Tuning a minibinder against an archaeal glycosyl transferase domain

The starting design is a helical minibinder of 85 residues, set against a glycosyl transferase family 28 C-terminal domain-containing protein from a Candidatus Woesearchaeota archaeon. All structures and changes in binding described here are computed, and none has been checked by experiment.

Target: MKIKLNSKNKVKTEKEKTIFVTVGNGKFDQLMIKIDELIERKVITNRVIAQIGLGEYKPKHFQFFTFQDSLEDHYKKADLVISHGGPGTVFEVLRLKRKLIALPNRDRTDPRHQVEYLQAISQESAALLYCNSVEELGQKLIEAKQFKFKSYCQPSCTIHQEIIKFLEK

Starting design: MDLKEVLEEAVEAIEDIRKSGNKPSEEELDKMFDAFFKLKKIMEIELGEKIPKNFSEQLYLFSQNQEIQKELLKAIKKKLKKLNQ

Folding the sequences together gives this model.
């Protein structure tokens, strides 16, 4: 089979590379608006599918849904995941060893824990790219093409021991 | 910030997590994180030192382990009984 006449198959394979976007159960309309803008500007040429959660903004240029029982198939099919900073989402993507750009959801009342741990994982392990704001997303997408994502190595849990010691004083 | 109230919030959050097994929702995780970040502040004030920067990672790992949840619940409930005396 000649690849040049089967450029259709090659092009479909390249165009089927997917960015999956998720904000969990929350609302992060500014992320969805930015992704539409980046598609319009051709910074994003991949197929995009998004979980918009409770978002009110309706994407113009990509497929979306509100909730599904499991996102695992979406993560496994995606070449890159873009997510809010919710820990359930972030650690599930890292466990599945998918490339991740993660942003704190600044539309939440208090995103401080999201910023703290996302920066730590990004800086110390390179398991994800931290994106501080939606305004930086275009640059982070360019950076991700060359970034060498490392496998996330999960440490053992010891925090309960520290809390118990505190409580027993 | 009242230690008793924060510990009561932590018990409720952990018990909600335990009902979901090892697949808590983001809402359940956020509730637990909120309670435990309040507890972290109390601990830092009383200990006079910063709690390790991987606190959020540790909380996520905690949410995945029924045995250590049970262990911490026992200690918290014992402390709450003393605070109610």
């Amino acid at each position: 089979m000649k690849i040049k006449l089967n450029s259709k198959n090659k092009v479909k394979t390249e165009k089927e590379k997917t960015i999956f976007v998720t904000v969990g159960n929350g609302k992060f309309d500014q992320l969805m608006i930015k992704i539409d803008e980046l598609i319009e500007r051709k910074v994003i040429t991949n197929r995009v599918i998004a979980q918009i959660g409770l978002g009110e903004y309706k994407p113009k240029h990509f497929q979306f849904f509100t909730f599904q029982d499991s996102l695992e198939d979406h993560y496994k099919k995606a070449d890159l995941v873009i997510s809010h900073g919710g820990p359930g989402t972030v650690f599930e993507v890292l466990r599945l060893k998918r490339k991740l750009i993660a942003l704190p959801n600044r539309d939440r009342t208090d995103p401080r824990h999201q910023v703290e741990y996302l920066q730590a994982i990004s800086q110390e392990s390179a398991a994800l790219l931290y994106c501080n704001s939606v305004e930086e997303l275009g640059q982070k997408l360019i950076e991700a093409k060359q970034f060498k994502f490392k496998s996330y190595c999960q440490p053992s849990c010891t925090i309960h021991q520290e809390i118990i010691k505190f409580l027993e004083k | 910030m009242d230690l008793k109230e924060v510990l009561e919030e932590a018990v409720e959050a952990i018990e909600d997590i335990r009902k979901s097994g090892n697949k808590p929702s983001e809402e359940e995780l956020d509730k637990m994180f909120d309670a435990f970040f309040k507890l972290k502040k109390i601990m830092e004030i009383e200990l006079g030192e910063k709690i390790p920067k991987n606190f959020s990672e540790q909380l996520y790992l905690f949410s995945q382990n029924q045995e250590i949840q049970k262990e911490l619940l026992k200690a918290i409930k014992k402390k709450l009984k003393k605070l109610n005396q």

The binder's second helix runs from the target's His84 to Thr89 segment, past target His113, to target Ile163 and Phe166. Its third helix lies along the target's Tyr152 to Thr158 loop, and its fourth covers target His160, Ile164 and Leu167. Each mutant is compared with the parent sequence, meaning the best design so far. Residues belong to the binder unless marked as the target's.

1. The first mutant combines Glu26 to Gln with Glu46 to His. Glu26 hydrogen-bonds to target Gly88 and Thr89, and Glu46 rests against target Phe166. The mutant scores about level with the parent sequence, which is kept. Gln26 gives up those bonds and only grazes target Asn25, while His46 still meets target Phe166. The contacts do not explain why the lost bonds cost so little.

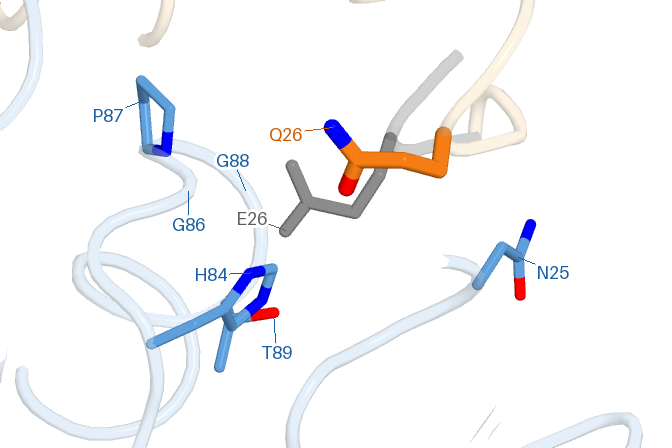
Glu26 to Gln near target Asn25, Gly88 and Thr89, with the old side chain gray, the new one orange and target residues blue. The close-ups each come from a single predicted structure, whose polar contacts are dashed; a bond that most other predictions lack is treated as absent in the text.

2. Next come Phe36 to Trp and Phe62 to Tyr, at positions touching target Ile163 and His160, respectively. This mutant is a poorer predicted binder. Trp36 keeps its partner, but Tyr62 leaves target His160, and Ile76 loses target Leu167. The larger rings may nudge the helices out of place.

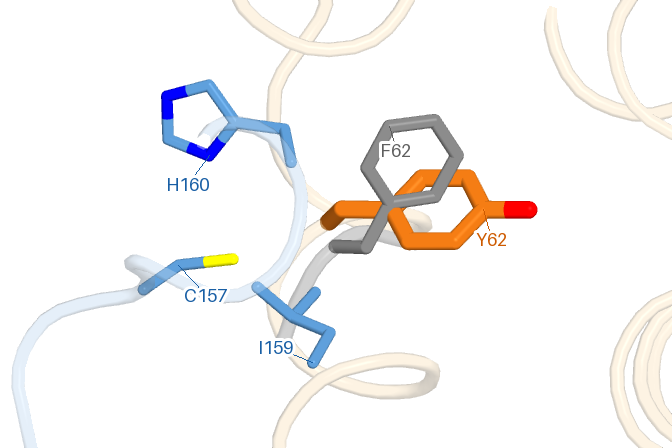
Phe62 to Tyr, with target Cys157, Ile159 and His160.

3. Glu57 to Gln is paired with Phe62 to Ala. Glu57 sits among target Phe91, Tyr152 and Pro155, hydrogen-bonding to the tyrosine, and Phe62 touches target His160. The mutant is predicted to bind better and becomes the parent sequence. Gln57 keeps its neighbors without the hydrogen bond, Ala62 makes little contact, and Phe33 gains target Phe91. Removing a charge from nonpolar surroundings may help, as may shedding a bulky ring.

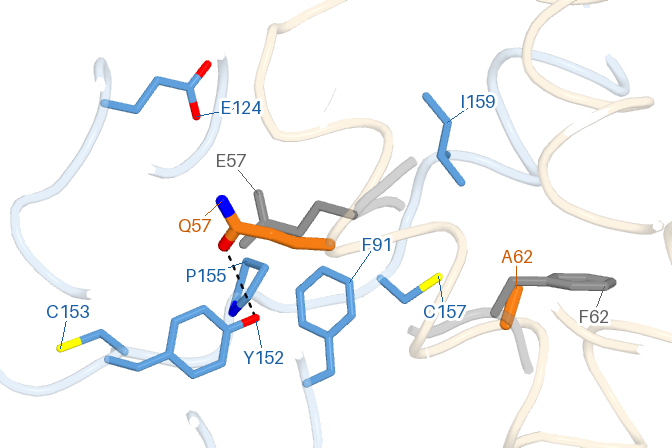
Glu57 to Gln and Phe62 to Ala, with target Phe91, Tyr152, Pro155 and Cys157.

4. Met43 to Leu and Phe55 to Leu alter residues lying against target Ile163 and Phe166, and against target Ile159, respectively. The swaps are predicted to destabilize the complex. Leu43 retains only target Phe166, while Leu55 still reaches target Ile159. Leucine may fill this hydrophobic patch less well than a flexible methionine or a broad ring.

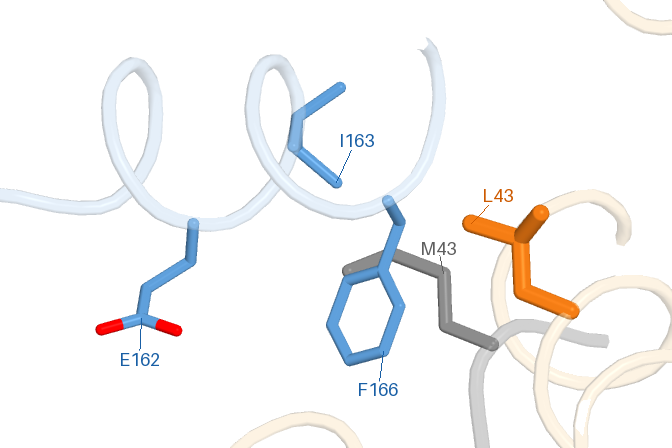
Met43 to Leu, with target Glu162, Ile163 and Phe166.

5. Glu26 to Gln returns, now with Phe37 to Asn. In this parent, Glu26 hydrogen-bonds to target His84 and Thr89, and Phe37 leans on target Glu116 and Tyr117. The mutant scores below the parent sequence. Gln26 keeps the histidine bond, but Asn37 finds no lasting partner. Since Gln26 appeared in a neutral mutant earlier, the missing ring is the likelier cause.

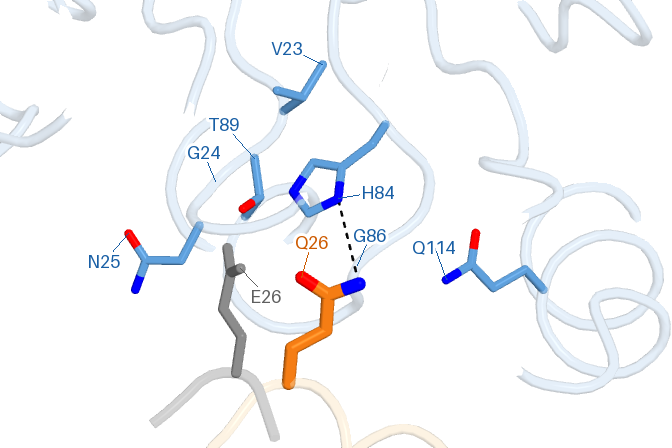
Glu26 to Gln, with target His84, Gly86 and Thr89.

6. Here the swaps are Gln57 to Met and Gln58 to Ala. Gln57 touches target Phe91, Tyr152 and Pro155, while Gln58 hydrogen-bonds to the backbone of target Thr158 and Ile159. Binding is predicted to be worse. Met57 stays by the aromatic rings, and Ala58 touches target Ile159 and Ile163. Alanine has no amide to satisfy the target's backbone, which plausibly contributes.

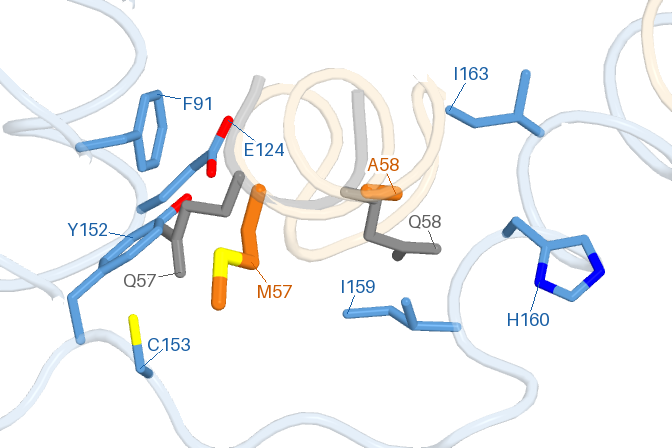
Gln57 to Met and Gln58 to Ala, with target Phe91, Tyr152, Ile159 and Ile163.

7. Tyr60 to Thr and Lys79 to Glu change residues resting on target Phe91 and Leu167, respectively. The result is a far poorer predicted binder. Thr60 shifts to target Pro87 and Tyr117, and Glu79 hardly reaches target Leu167. Phe33 and Gln57 also lose target Phe91, suggesting that the tyrosine organizes an aromatic cluster, though the charge reversal may share the blame.

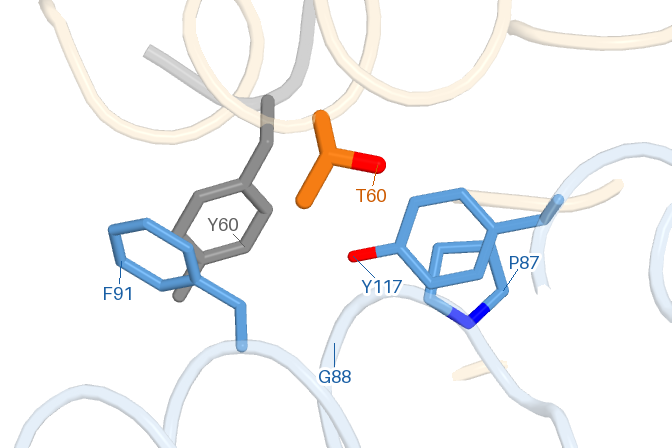
Tyr60 to Thr, with target Pro87, Phe91 and Tyr117.

8. This mutant carries Glu26 to Pro and Lys53 to Leu. Glu26 bonds to target His84 and Thr89, whereas Lys53 only brushes target Glu124. It scores below the parent sequence. Leu53 settles against target Glu124, but Pro26 merely skims target Gly88. Proline cannot replace the side-chain hydrogen bonds, although their loss alone is an uncertain explanation given the first mutant.

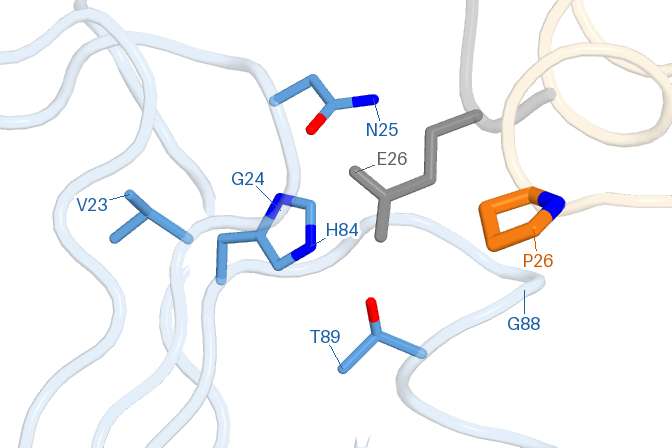
Glu26 to Pro, with target His84, Gly88 and Thr89.

9. Ser56 to His accompanies Gln58 to Tyr. Ser56 makes only faint contact with target Phe91 and Ile121, and Gln58 holds the backbone of target Thr158 and Ile159. The pair is predicted to destabilize the complex. His56 reaches target Tyr117, and Tyr58 spreads along the target's loop without those hydrogen bonds. As with Ala58, nonpolar contact seems an inadequate substitute for the amide.

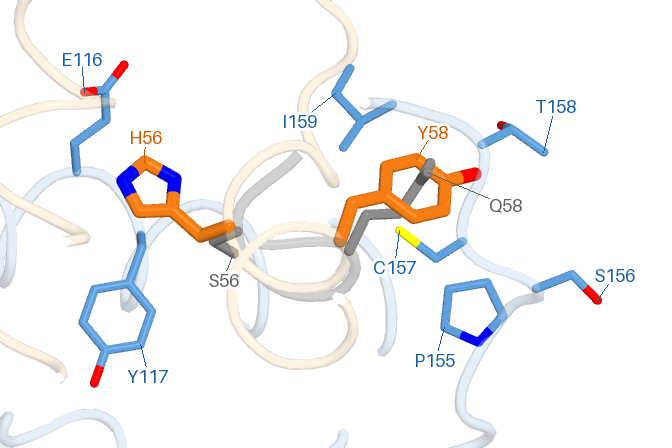
Gln58 to Tyr and Ser56 to His, with target Tyr117 and Pro155 through Ile159.

10. Lys53 to Phe and Ser56 to Tyr replace residues that scarcely reach the target, the first near its Glu124 and the second near its Phe91 and Ile121. The mutant scores above the parent sequence and takes its place. Phe53 lies against target Glu124. Tyr56 covers target Glu116, Tyr117 and Ala120, and hydrogen-bonds to that glutamate. Together the rings probably bury helix surface that was underused.

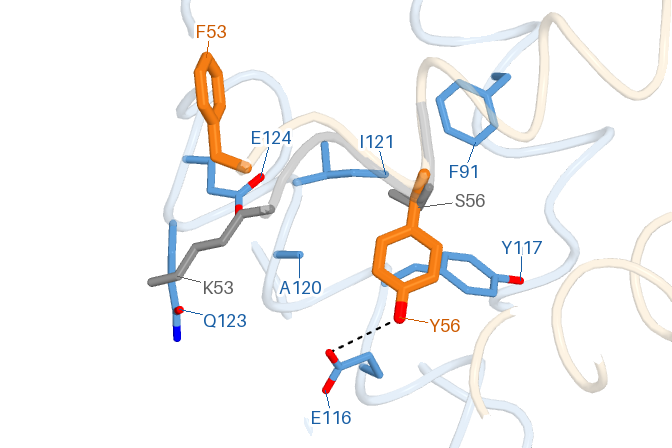
Ser56 to Tyr and Lys53 to Phe, with target Glu116, Tyr117, Ala120 and Glu124.

11. Asp34 to Asn is tested with Ile68 to Ala. Asp34 hydrogen-bonds to target His113 but sits near the like charge of target Asp110, and Ile68 touches target Cys157 and His160. The mutant is predicted to bind far worse. Asn34 loses the hydrogen bond, and Ala68 loses the cysteine. These losses apparently outweigh any relief from charge repulsion.

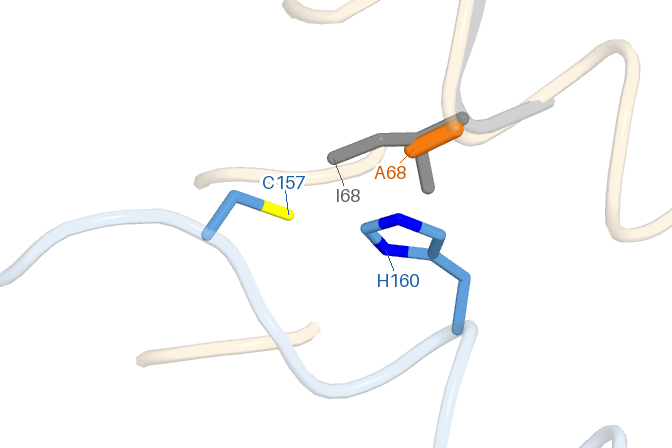
Ile68 to Ala, with target Cys157 and His160.

12. Asn54 to Arg changes a loop residue in slight contact with target Glu124 and Pro155, while Ile68 to Gln revisits the position against target Cys157 and His160. This is a poorer predicted binder. Arg54 forms a salt bridge with target Glu162, but Gln68, like Ala68, misses the cysteine. That shared loss suggests the site favors a branched hydrophobic side chain.

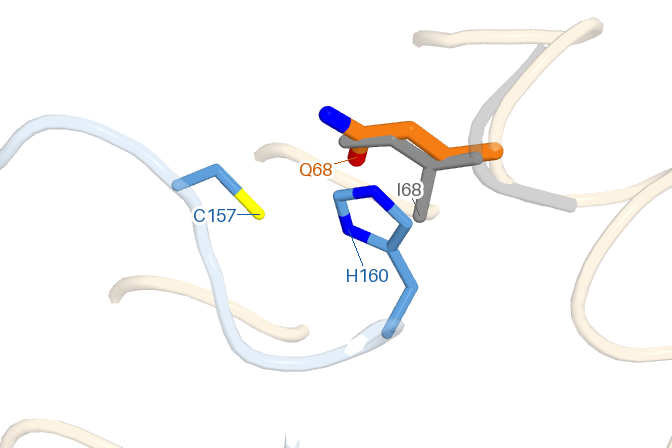
Ile68 to Gln, with target Cys157 and His160.

13. The next swaps are Glu26 to Asp and Leu59 to Asn. Glu26 bonds to target Gly88 and Thr89, and Leu59 just grazes target Ile159. The mutant scores far below the parent sequence. Asp26 keeps those bonds and adds one to target His84, while Asn59 remains marginal. Farther along the second helix, Asp34 and Phe37 lose their grip on target His113. Perhaps Leu59 supports the binder's own fold, but the local contacts do not explain the drop.

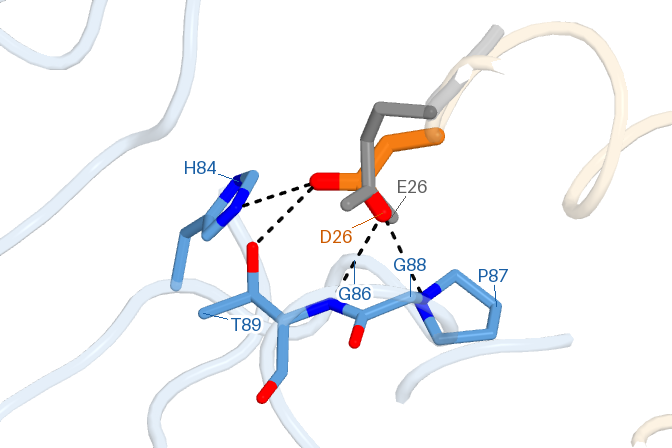
Glu26 to Asp, with target His84, Gly88 and Thr89.

14. Leu39 to Asn comes with Glu46 to Tyr. Leu39 is at the edge of contact with target Ile163, and Glu46 touches target Phe166. The swaps are predicted to destabilize the complex. Asn39 has no consistent target partner, and Tyr46 keeps the phenylalanine contact. A polar side chain at 39 may disturb the binder's hydrophobic packing.

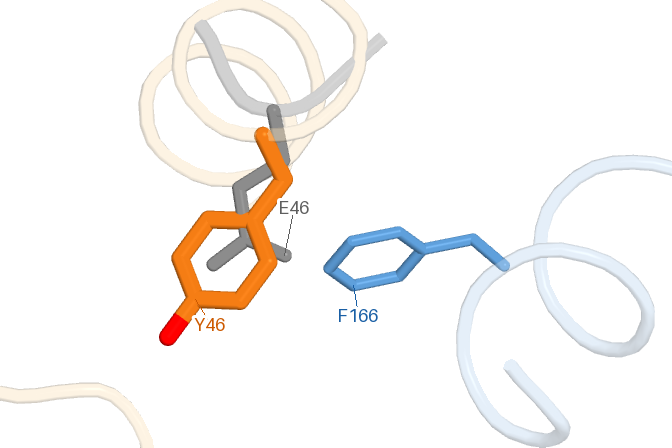
Glu46 to Tyr, with target Phe166.

15. Glu46 to Asp and Phe53 to Tyr alter residues against target Phe166 and Glu124, respectively. Predicted binding is essentially unchanged, so the parent sequence stays. Asp46 adds a salt bridge to target Lys169, and Tyr53 adds contact with target Ala120. Both swaps are conservative, and gains at the rim may be worth little where water competes.

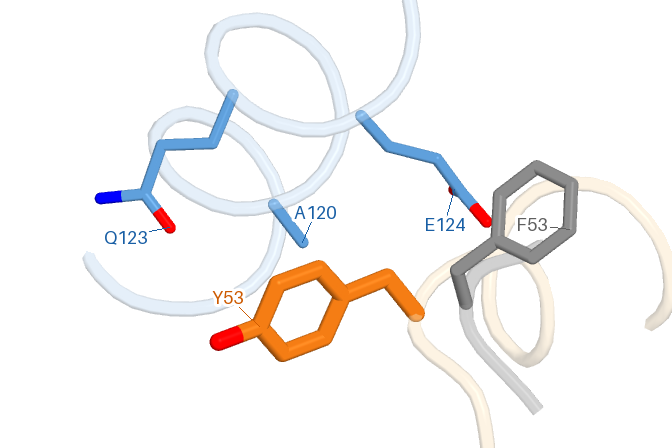
Phe53 to Tyr, with target Ala120, Gln123 and Glu124.

16. Glu26 to Asp is now combined with Leu61 to Ala. Glu26 bonds to target Gly88 and Thr89, and Leu61 lies across target Gln154, Pro155 and Cys157. The mutant is a better predicted binder and becomes the parent sequence. Asp26 again bonds to target His84, Gly88 and Thr89. Ala61 keeps only target Gln154, which Tyr60 now also reaches, so the smaller residue may let the helix settle. The result points to Asn59 as the likelier problem in mutant 13.

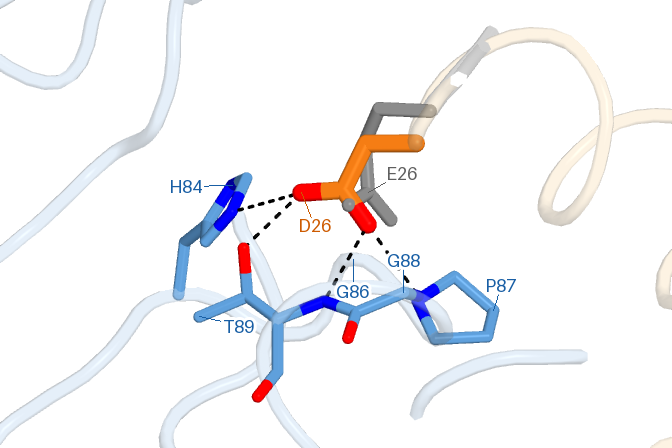
Glu26 to Asp, with target His84, Gly86, Gly88 and Thr89.

Mutant 16 is the best design overall and is predicted to bind far better than the start, with a confidently modelled interface. It carries Glu26 to Asp, Lys53 to Phe, Ser56 to Tyr, Glu57 to Gln, Leu61 to Ala and Phe62 to Ala.

Final design: MDLKEVLEEAVEAIEDIRKSGNKPSDEELDKMFDAFFKLKKIMEIELGEKIPFNFYQQLYAASQNQEIQKELLKAIKKKLKKLNQ

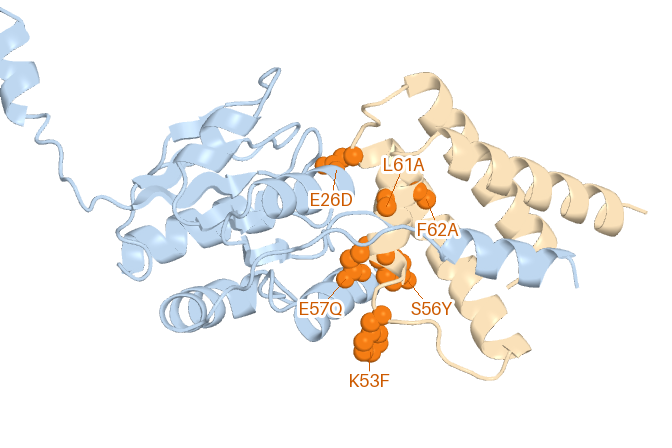
The final complex, with the target pale blue, the binder pale orange and side chains that differ from the start as orange spheres.

Because the swaps came in pairs, preferences at single positions are inferences. The predictions favor polar groups matched to the target's own: Gln58 for the backbone of target Thr158 and Ile159, Asp34 for target His113, and Asp26 for target His84, Gly88 and Thr89, although position 26 shows some tolerance.

They also favor aromatic rings at 37, 53, 56 and 60, covering the target's helix from Arg112 to Glu124 and its Phe91. Met43, Phe55 and Ile68 supply hydrophobic contact from target Cys157 to Phe166. Beside the target's loop, neutral Gln57 and small residues at 61 and 62 fit well, while position 46 accepts several side chains.

The changes to avoid, by these predictions, are removing the amide at 58, shrinking the rings at 37 or 60, enlarging those at 36 and 62, trimming Ile68, and putting polar residues at 39, 59 or 68.